Mutations in a minibinder against a MaoC family dehydratase

The target is a MaoC family dehydratase from Alphaproteobacteria.

Target sequence: MADMYFDDFKPGQSFRTHGKTISEAEILQFAMVYDPQPLHMNAEFAKDGIHGGLISSGFQTISISFSLFFRLGILDAANLGSPGFDELRWLKPVRPGDTIWMEAEVTEVKPSKSKPDRGVIFMDHRTVNQNDEVVMTVKCMHMLRRHPDSAG

Starting minibinder: SDEERDAFFKAIAREIQRYLGDRILGVQNGPDEDGPYEIFSLFVPDRRGRRRAVRVRVDIAREMRKDLDVVFREVLARLLRLLRALR

Modelled complex:
């Protein structure tokens, strides 16, 4: 299959990754470096809290979710970066032993007015768990180059 | 309705992903511009580290008259035949 460029994305396209199970060891390792809060690092503290046990950092959930998405390779050839995320929400905790998948849908495609060799695709991203519950949502923009042969 | 169509084919894509598990990187579904078709794509790693995809298209109206299980099995079988042909 050929590489994907801006021209290959259309509103209504939907993607679903394979899943990843998140271990307690991963939760602790990530938190130690990036989010060293007792909720993510101290099982005894977390057991007595509102979640009843350790939970993954929200930063870890988004990082794993996008790792699954980027492994699809659909951005590899054309991606010029992202101008940002909008409306990131963590809706449910992610716990040791949970499995998550990333789903994405193309909602809008917008050719650049000033640069004819590229455009921006808008995607709604959602992370779901093994119980089909949405645990995270975010709206993302991906700036992509057009096909080399479509300059016109 | 467009919502019923979207939910029907997303459910099929979800079942394909669940069945194939880690044998694939993911699945895509979405309408085709060139007619009343839905496209299903599987993304898989190839032997040389490049990402590859196979795709099938189905008539939306025809498939929505069938049970979801039937459509799932037929689409999956077609995708698997294409995957074998890539070798």
């Amino acid at each position: 299959m050929a590489d994907m460029y801006f021209d290959d994305f259309k509103p209504g396209q939907s993607f679903r990754t394979h899943g990843k199970t998140i271990s307690e060891a991963e939760i602790l390792q990530f938190a130690m470096v990036y989010d060293p809060q007792p909720l993510h690092m101290n099982a005894e503290f977390a057991k007595d809290g509102i979640h009843g046990g350790l939970i993954s950092s929200g930063f870890q959930t988004i990082s794993i979710s996008f790792s699954l998405f980027f492994r699809l390779g659909i951005l590899d050839a054309a991606n010029l970066g992202s101008p940002g995320f909008d409306e990131l929400r963590w809706l449910k905790p992610v716990r040791p032993g949970d499995t998550i998948w990333m789903e994405a849908e193309v909602t809008e495609v917008k050719p650049s007015k000033s640069k004819p060799d590229r455009g921006v695709i808008f995607m709604d991203h959602r992370t779901v768990n093994q119980n089909d519950e949405v645990v995270m949502t975010v709206k993302c923009m991906h700036m992509l180059r057009r096909h080399p042969d479509s300059a016109g | 309705s467009d919502e019923e169509r979207d939910a029907f084919f997303k459910a099929i894509a979800r079942e394909i992903q669940r069945y194939l598990g880690d044998r694939i990187l993911g699945v895509q579904n979405g309408p085709d511009e060139d007619g009343p078709y839905e496209i299903f794509s599987l993304f898989v790693p190839d032997r040389r580290g490049r990402r590859r995809a196979v795709r099938v298209r189905v008539d939306i109206a025809r498939e929505m008259r069938k049970d979801l299980d039937v459509v799932f099995r037929e689409v999956l079988a077609r995708l698997l035949r294409l995957l074998r042909a890539l070798r």

All structures and binding outcomes described here come from computational prediction, not from measurement.

The first design applies Q17->A/G21->A/P31->I to the starting sequence, our initial template, and predicted binding is greatly reduced. In the template, Q17 on the binder's first helix hydrogen-bonds to target R16 and W101 and lies against R16, T17 and H18. Loop residue G21 only grazes target H18, and P31, on the first strand, rests on target G12. Alanine cannot make the glutamine's hydrogen bonds, but the variant has no reliable pose and any of the mutations could contribute.

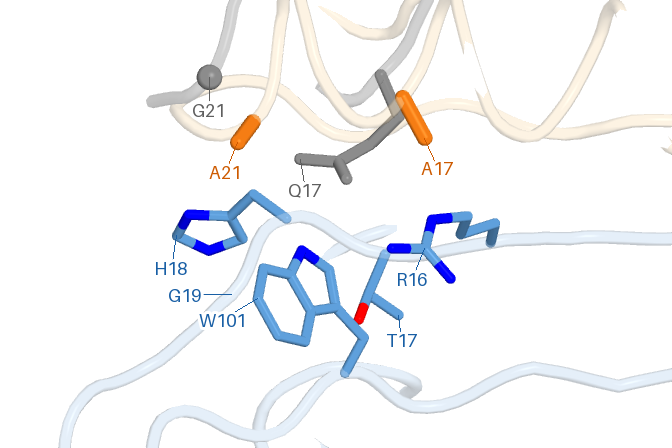
Q17->A and G21->A overlaid on the template near target R16, T17, H18 and W101, with old side chains gray, new ones orange and target residues blue. The close-ups each come from a single predicted structure, whose polar contacts are dashed; the discussion ignores those that don't recur across predictions.

Next comes R14->Q/R18->A/D22->I, and the modelled interaction gets much weaker, with no convincing placement on the target. The binder's first-helix arginines form salt bridges, R14 with target E103 and R18 with target D132, while its loop residue D22 hydrogen-bonds to target H18. Both arginines sit near the like charge of target R16, but relieving that repulsion probably cannot make up for the polar contacts given away.

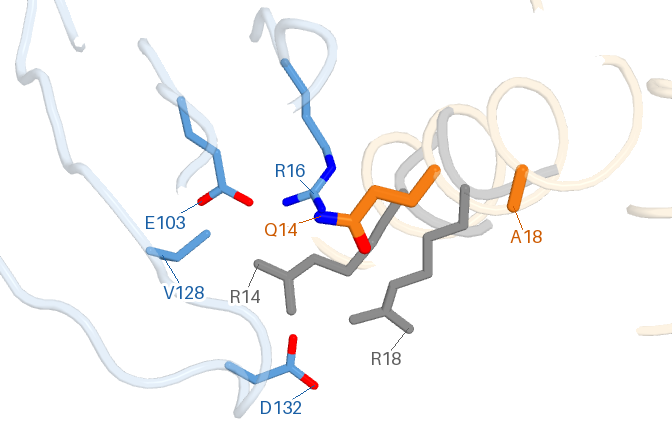
R14->Q and R18->A overlaid on the template near target R16, E103 and D132.

With R14->E/A53->S/R55->Y, predicted binding falls sharply and the pose becomes uncertain. A glutamate at binder position 14 might suit target R16, but it would also face target E103, formerly its salt-bridge partner. On the binder's third strand, A53 leans on target M1 and R55 just brushes it. I suspect the charge reversal, though it is not tested alone.

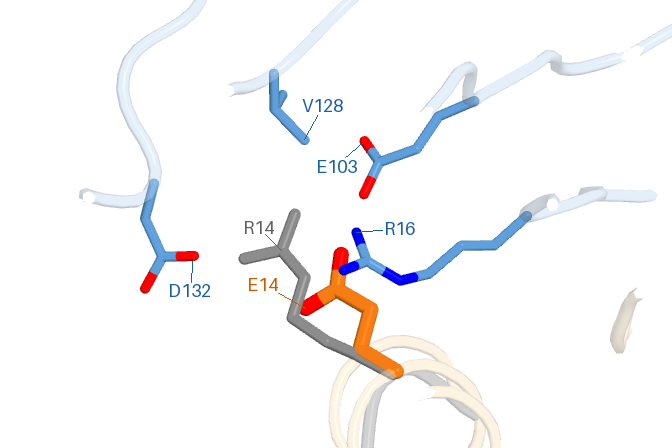
R14->E overlaid on the template near target R16, E103, V128 and D132.

The single mutation N29->S makes the modelled interaction much weaker. N29 lies on the binder's first strand, which pairs with a target strand, and it bonds backbone to backbone with target S14. Serine should be able to do the same, so the contacts do not explain why the model no longer finds a dependable pose.

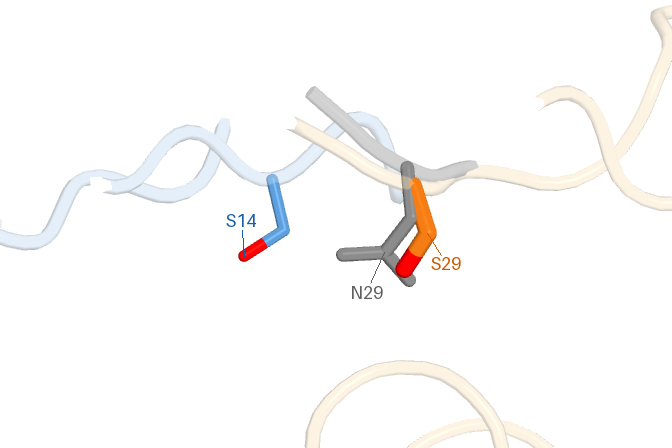
N29->S overlaid on the template beside target S14.

Q17->A is now tried alone, and predicted binding is reduced. The alanine still touches target R16 but loses the hydrogen bonds to R16 and W101, along with the packing on T17 and H18. Other binder residues adjust: A13 and N29 reach target R16 and R18 settles on W101, while R51 loses its salt bridge to target D76. The net loss suggests that this spot needs glutamine's reach and polar tip.

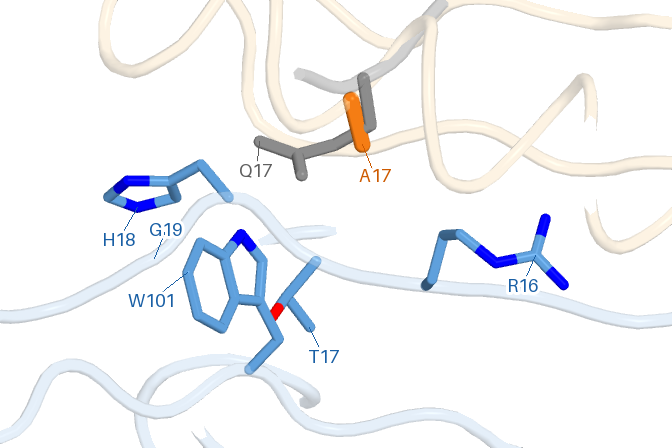
Q17->A among target R16, T17, H18 and W101.

For L25->P, the modelled interaction gets far weaker, leaving no trustworthy pose. L25, on the binder's first strand, shares a backbone hydrogen bond with target H18. Proline has no amide hydrogen and fits poorly in a paired strand, so it probably disrupts the pairing itself.

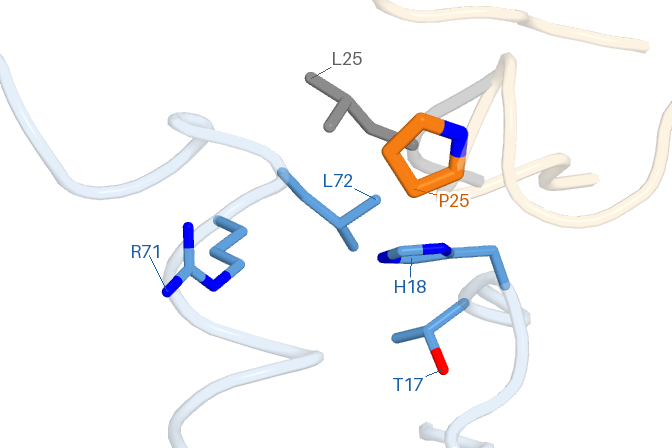
L25->P overlaid on the template near target T17, H18, R71 and L72.

The combination E33->D/F43->N/R51->V greatly reduces predicted binding, and the binder cannot be placed with confidence. In the template, F43 on the second strand covers a hydrophobic patch formed by target F15, L72 and I74. R51 on the third strand hydrogen-bonds to the backbone of target R71, lies over G73 and pairs with D76, while loop residue E33 rests on target K10. Asparagine is a poor match for a greasy patch, and valine has none of arginine's polar reach, so either could be costly.

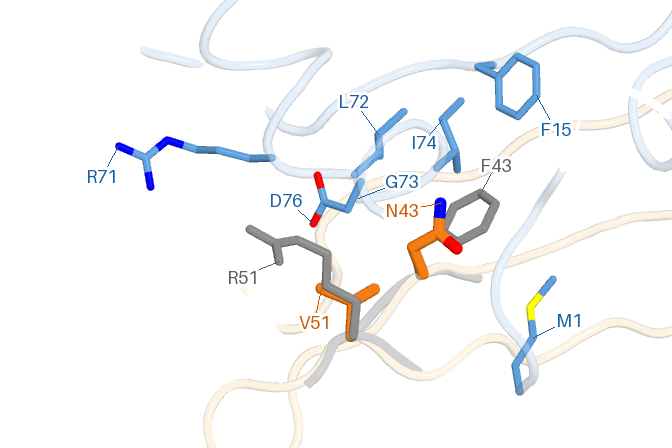
R51->V and F43->N overlaid on the template near target F15, R71, L72, I74 and D76.

With Q28->A, the modelled interaction gets stronger. This first-strand binder residue packs against target F15 both before and after, so no new contact explains the gain. A methyl group may simply sit more comfortably against the ring than a long, polar side chain. This design becomes the template.

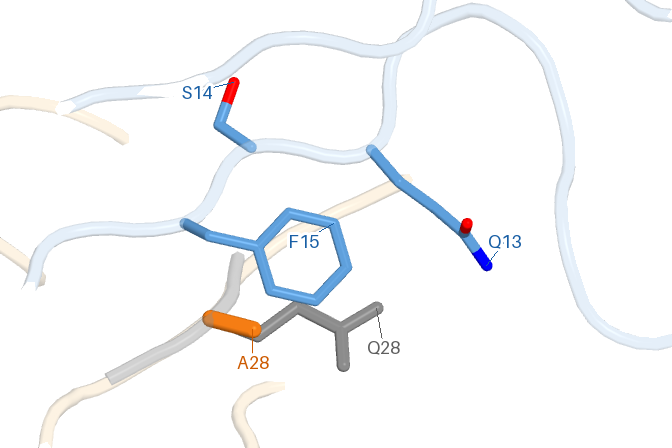
Q28->A beside target Q13, S14 and F15.

The next design carries K10->L/A28->Y/N29->H, and predicted binding is much reduced. Binder K10, on the first helix, had packed on target S14 and formed a salt bridge with E105; leucine does neither and only skims target R126. Binder Y28 stays on target F15 and adds a hydrogen bond to Q13, while binder H29 keeps the backbone bond to target S14 and packs against it. The added contacts bring no net benefit, perhaps because the salt bridge matters more or the larger rings strain the strand pairing.

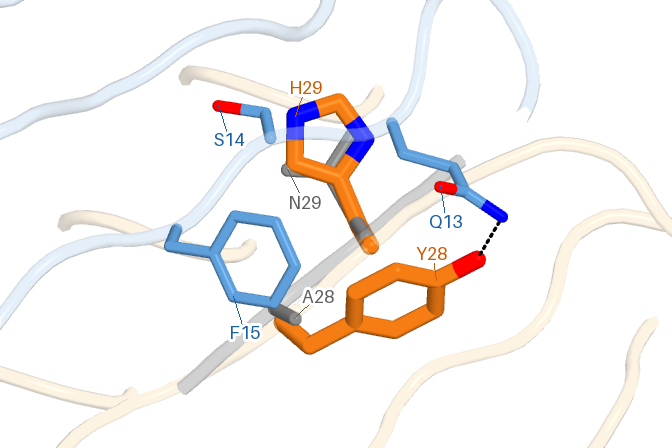
A28->Y and N29->H beside target Q13, S14 and F15.

R52->Q leaves predicted binding essentially unchanged. Either side chain at this position on the binder's third strand makes only glancing contact with target M1, so the charge appears to matter little. The template keeps its arginine.

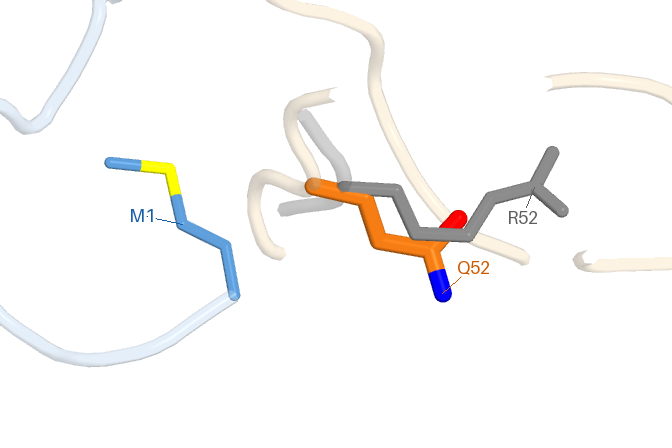
R52->Q near target M1.

After Q17->S/L25->R/F43->V, the modelled interaction gets weaker. Binder S17 touches target R16 and finds the backbone of T17, but loses the glutamine's hydrogen bonds to R16 and W101. Binder R25 preserves the backbone pairing with target H18, as proline could not be expected to, and adds a bond to the backbone of target R71. Binder V43 scarcely reaches target L72, where phenylalanine had covered M1, F15, L72 and I74. Shortening the side chains at 17 and 43 plausibly outweighs the new bonds.

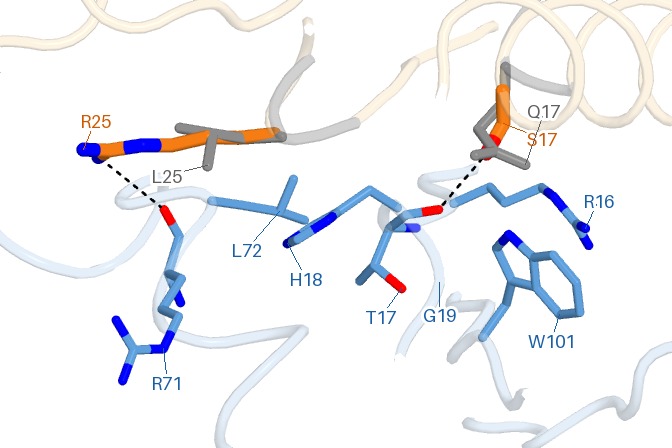
Q17->S and L25->R near target R16, T17, H18, R71 and W101.

With I12->V/P36->R/P45->Y, predicted binding is improved. These positions lie in the binder's first helix, a loop and the second strand, and none has a persistent target contact before or after. Elsewhere, binder R51 gains a hydrogen bond to the backbone of target F70, and binder A53 comes off target M1. The effect looks indirect, perhaps because replacing a strand proline lets the sheet settle, but no single mutation can be credited. All three are carried into the new template.

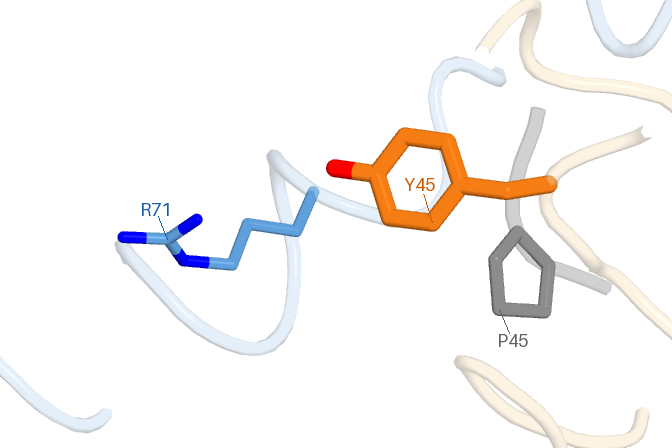
P45->Y near target R71.

A28->I/N29->A/Y45->E makes the modelled interaction much weaker, and no reliable pose emerges. Isoleucine puts a branched side chain where the binder's small A28 meets target F15, and may crowd it. Alanine at 29 should still allow the backbone bond to target S14, although serine there was already poorly tolerated. Binder Y45 has no lasting target contact to lose, and the three effects cannot be separated.

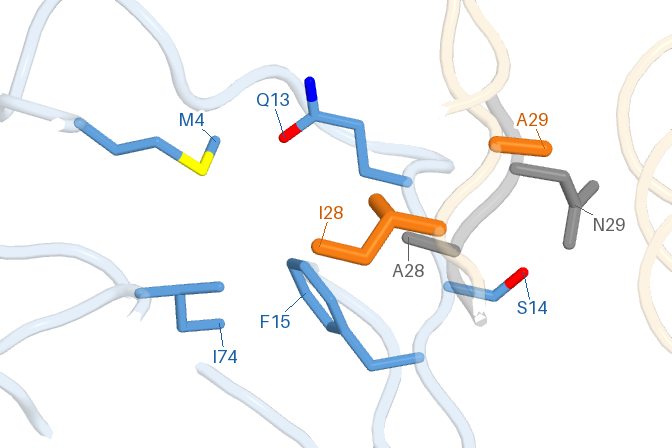
A28->I and N29->A near target Q13, S14, F15 and I74.

For E33->T/R51->M/R55->Y, predicted binding drops steeply and the placement is again uncertain. In the template, R51 hydrogen-bonds to the backbone of target F70 and R71 and forms a salt bridge with D76. Methionine offers length but neither the charge nor the hydrogen-bond donors, making it my main suspect. Binder E33's packing on target K10 and binder R55's light touch on target M1, A2 and M4 are also at stake.

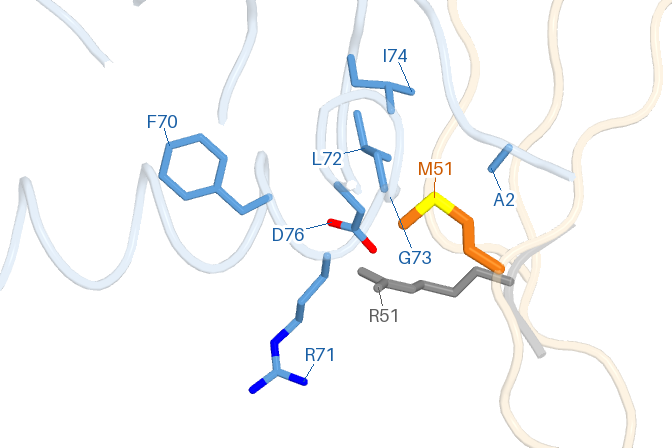
R51->M overlaid on the template near target F70, R71, G73 and D76.

D67->P leaves the modelled interaction about the same. This binder loop position makes no sustained contact with the target as either residue, and the loop apparently accepts proline. The mutation is not kept.

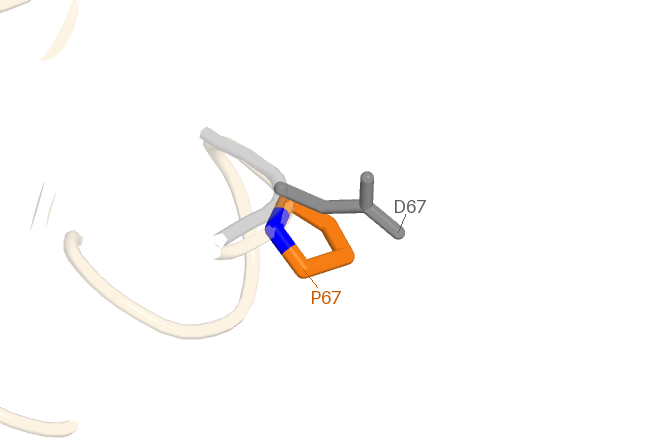
D67->P, with no target residue close enough to be shown.

The design Q17->A/N29->Y/F43->R reduces predicted binding. Binder A17 again lacks the hydrogen bonds to target R16 and W101, while Y29 retains the backbone bond to target S14 and packs on it. Binder R43 lies along target L72 and I74 and bonds to the backbone of A2 and L72, but it gives up F15. Binder K10 also loses target S14 and E105, and binder R51 loses target F70. Since Q17->A was harmful alone in an earlier template, the other two mutations are hard to judge.

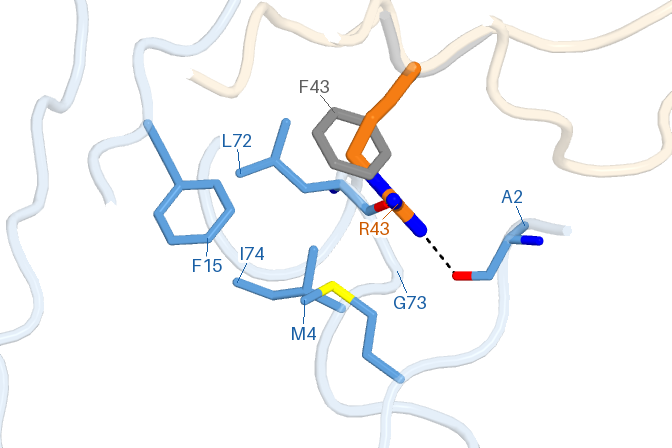
F43->R among target A2, F15, L72 and I74.

With R81->A, predicted binding is largely unaffected. The position is on the binder's third helix, and neither side chain steadily engages the target, which fits the neutral result. The template stays as it is.

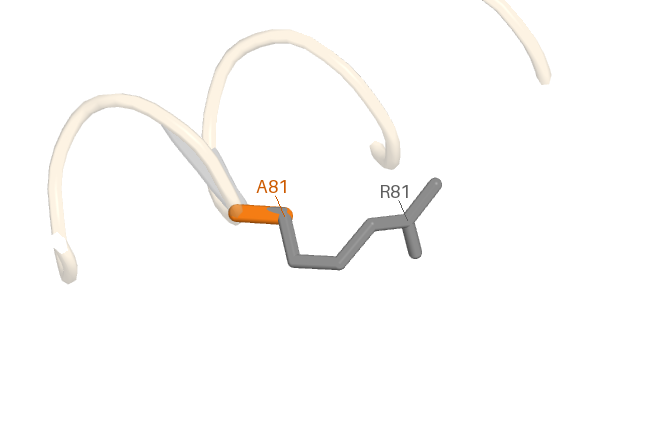
R81->A, with no target residue within drawing range.

D6->E/I24->F/D34->E makes the modelled interaction far weaker. On paper there are gains: first-helix position 6 no longer sits near the like charge of target E105, and binder loop residue F24 packs on target H18, which isoleucine only grazed. Position 34 stays clear of the target. However, binder K10 loses both its packing on target S14 and its salt bridge to E105, and binder R14 is no longer close to target R16. The first helix seems to have shifted, though it is unclear which mutation moves it.

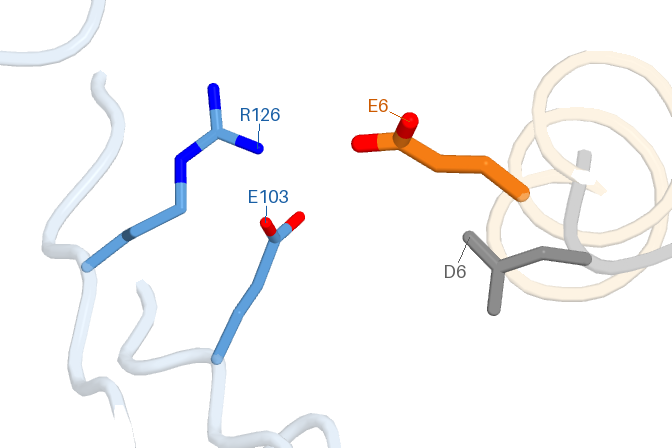
D6->E near target E103 and R126, with the template overlaid on the variant's pose.

The best design overall carries I12->V/Q28->A/P36->R/P45->Y. Its predicted binding is greatly improved over the starting sequence, and its interface is modelled with confidence.

Final minibinder: SDEERDAFFKAVAREIQRYLGDRILGVANGPDEDGRYEIFSLFVYDRRGRRRAVRVRVDIAREMRKDLDVVFREVLARLLRLLRALR

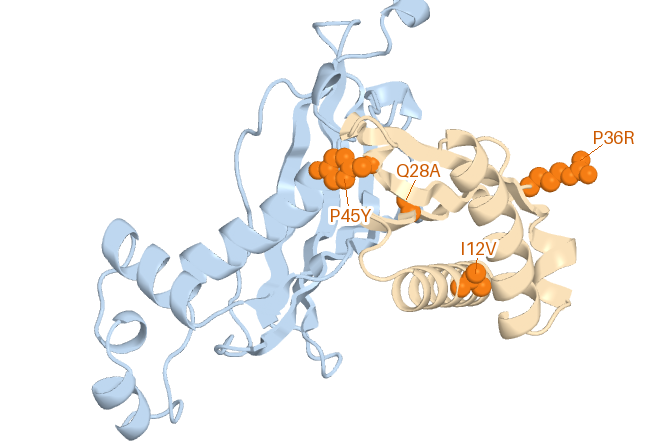
The whole final complex, with the target pale blue, the binder pale orange and side chains that differ from the start as orange spheres.

The predictions favor a binder whose first strand pairs with the target's, with L25, V27 and N29 bonding to the backbone of target H18, R16 and S14. On that binder strand, avoid proline at 25, keep asparagine at 29, and use alanine at 28, facing target F15. Along the first helix, they favor glutamine at 17 for target R16 and W101, and positive side chains at 10, 14 and 18 for target E105, E103 and D132. On the binder's other strands, they favor a large aromatic at 43 over target F15, L72 and I74, and arginine at 51 for target D76 and the backbone of F70 and R71.

The evidence is most direct for binder positions 17, 25, 28 and 29, which were mutated alone; the other preferences are inferred from contacts and combined mutations. V12, R36 and Y45 are best kept as a set, while positions 52, 67 and 81 tolerate the substitutions tried. Above all, the predictions argue against shortening the side chains at 17 and 43, or giving up the binder's salt bridges in exchange for extra packing.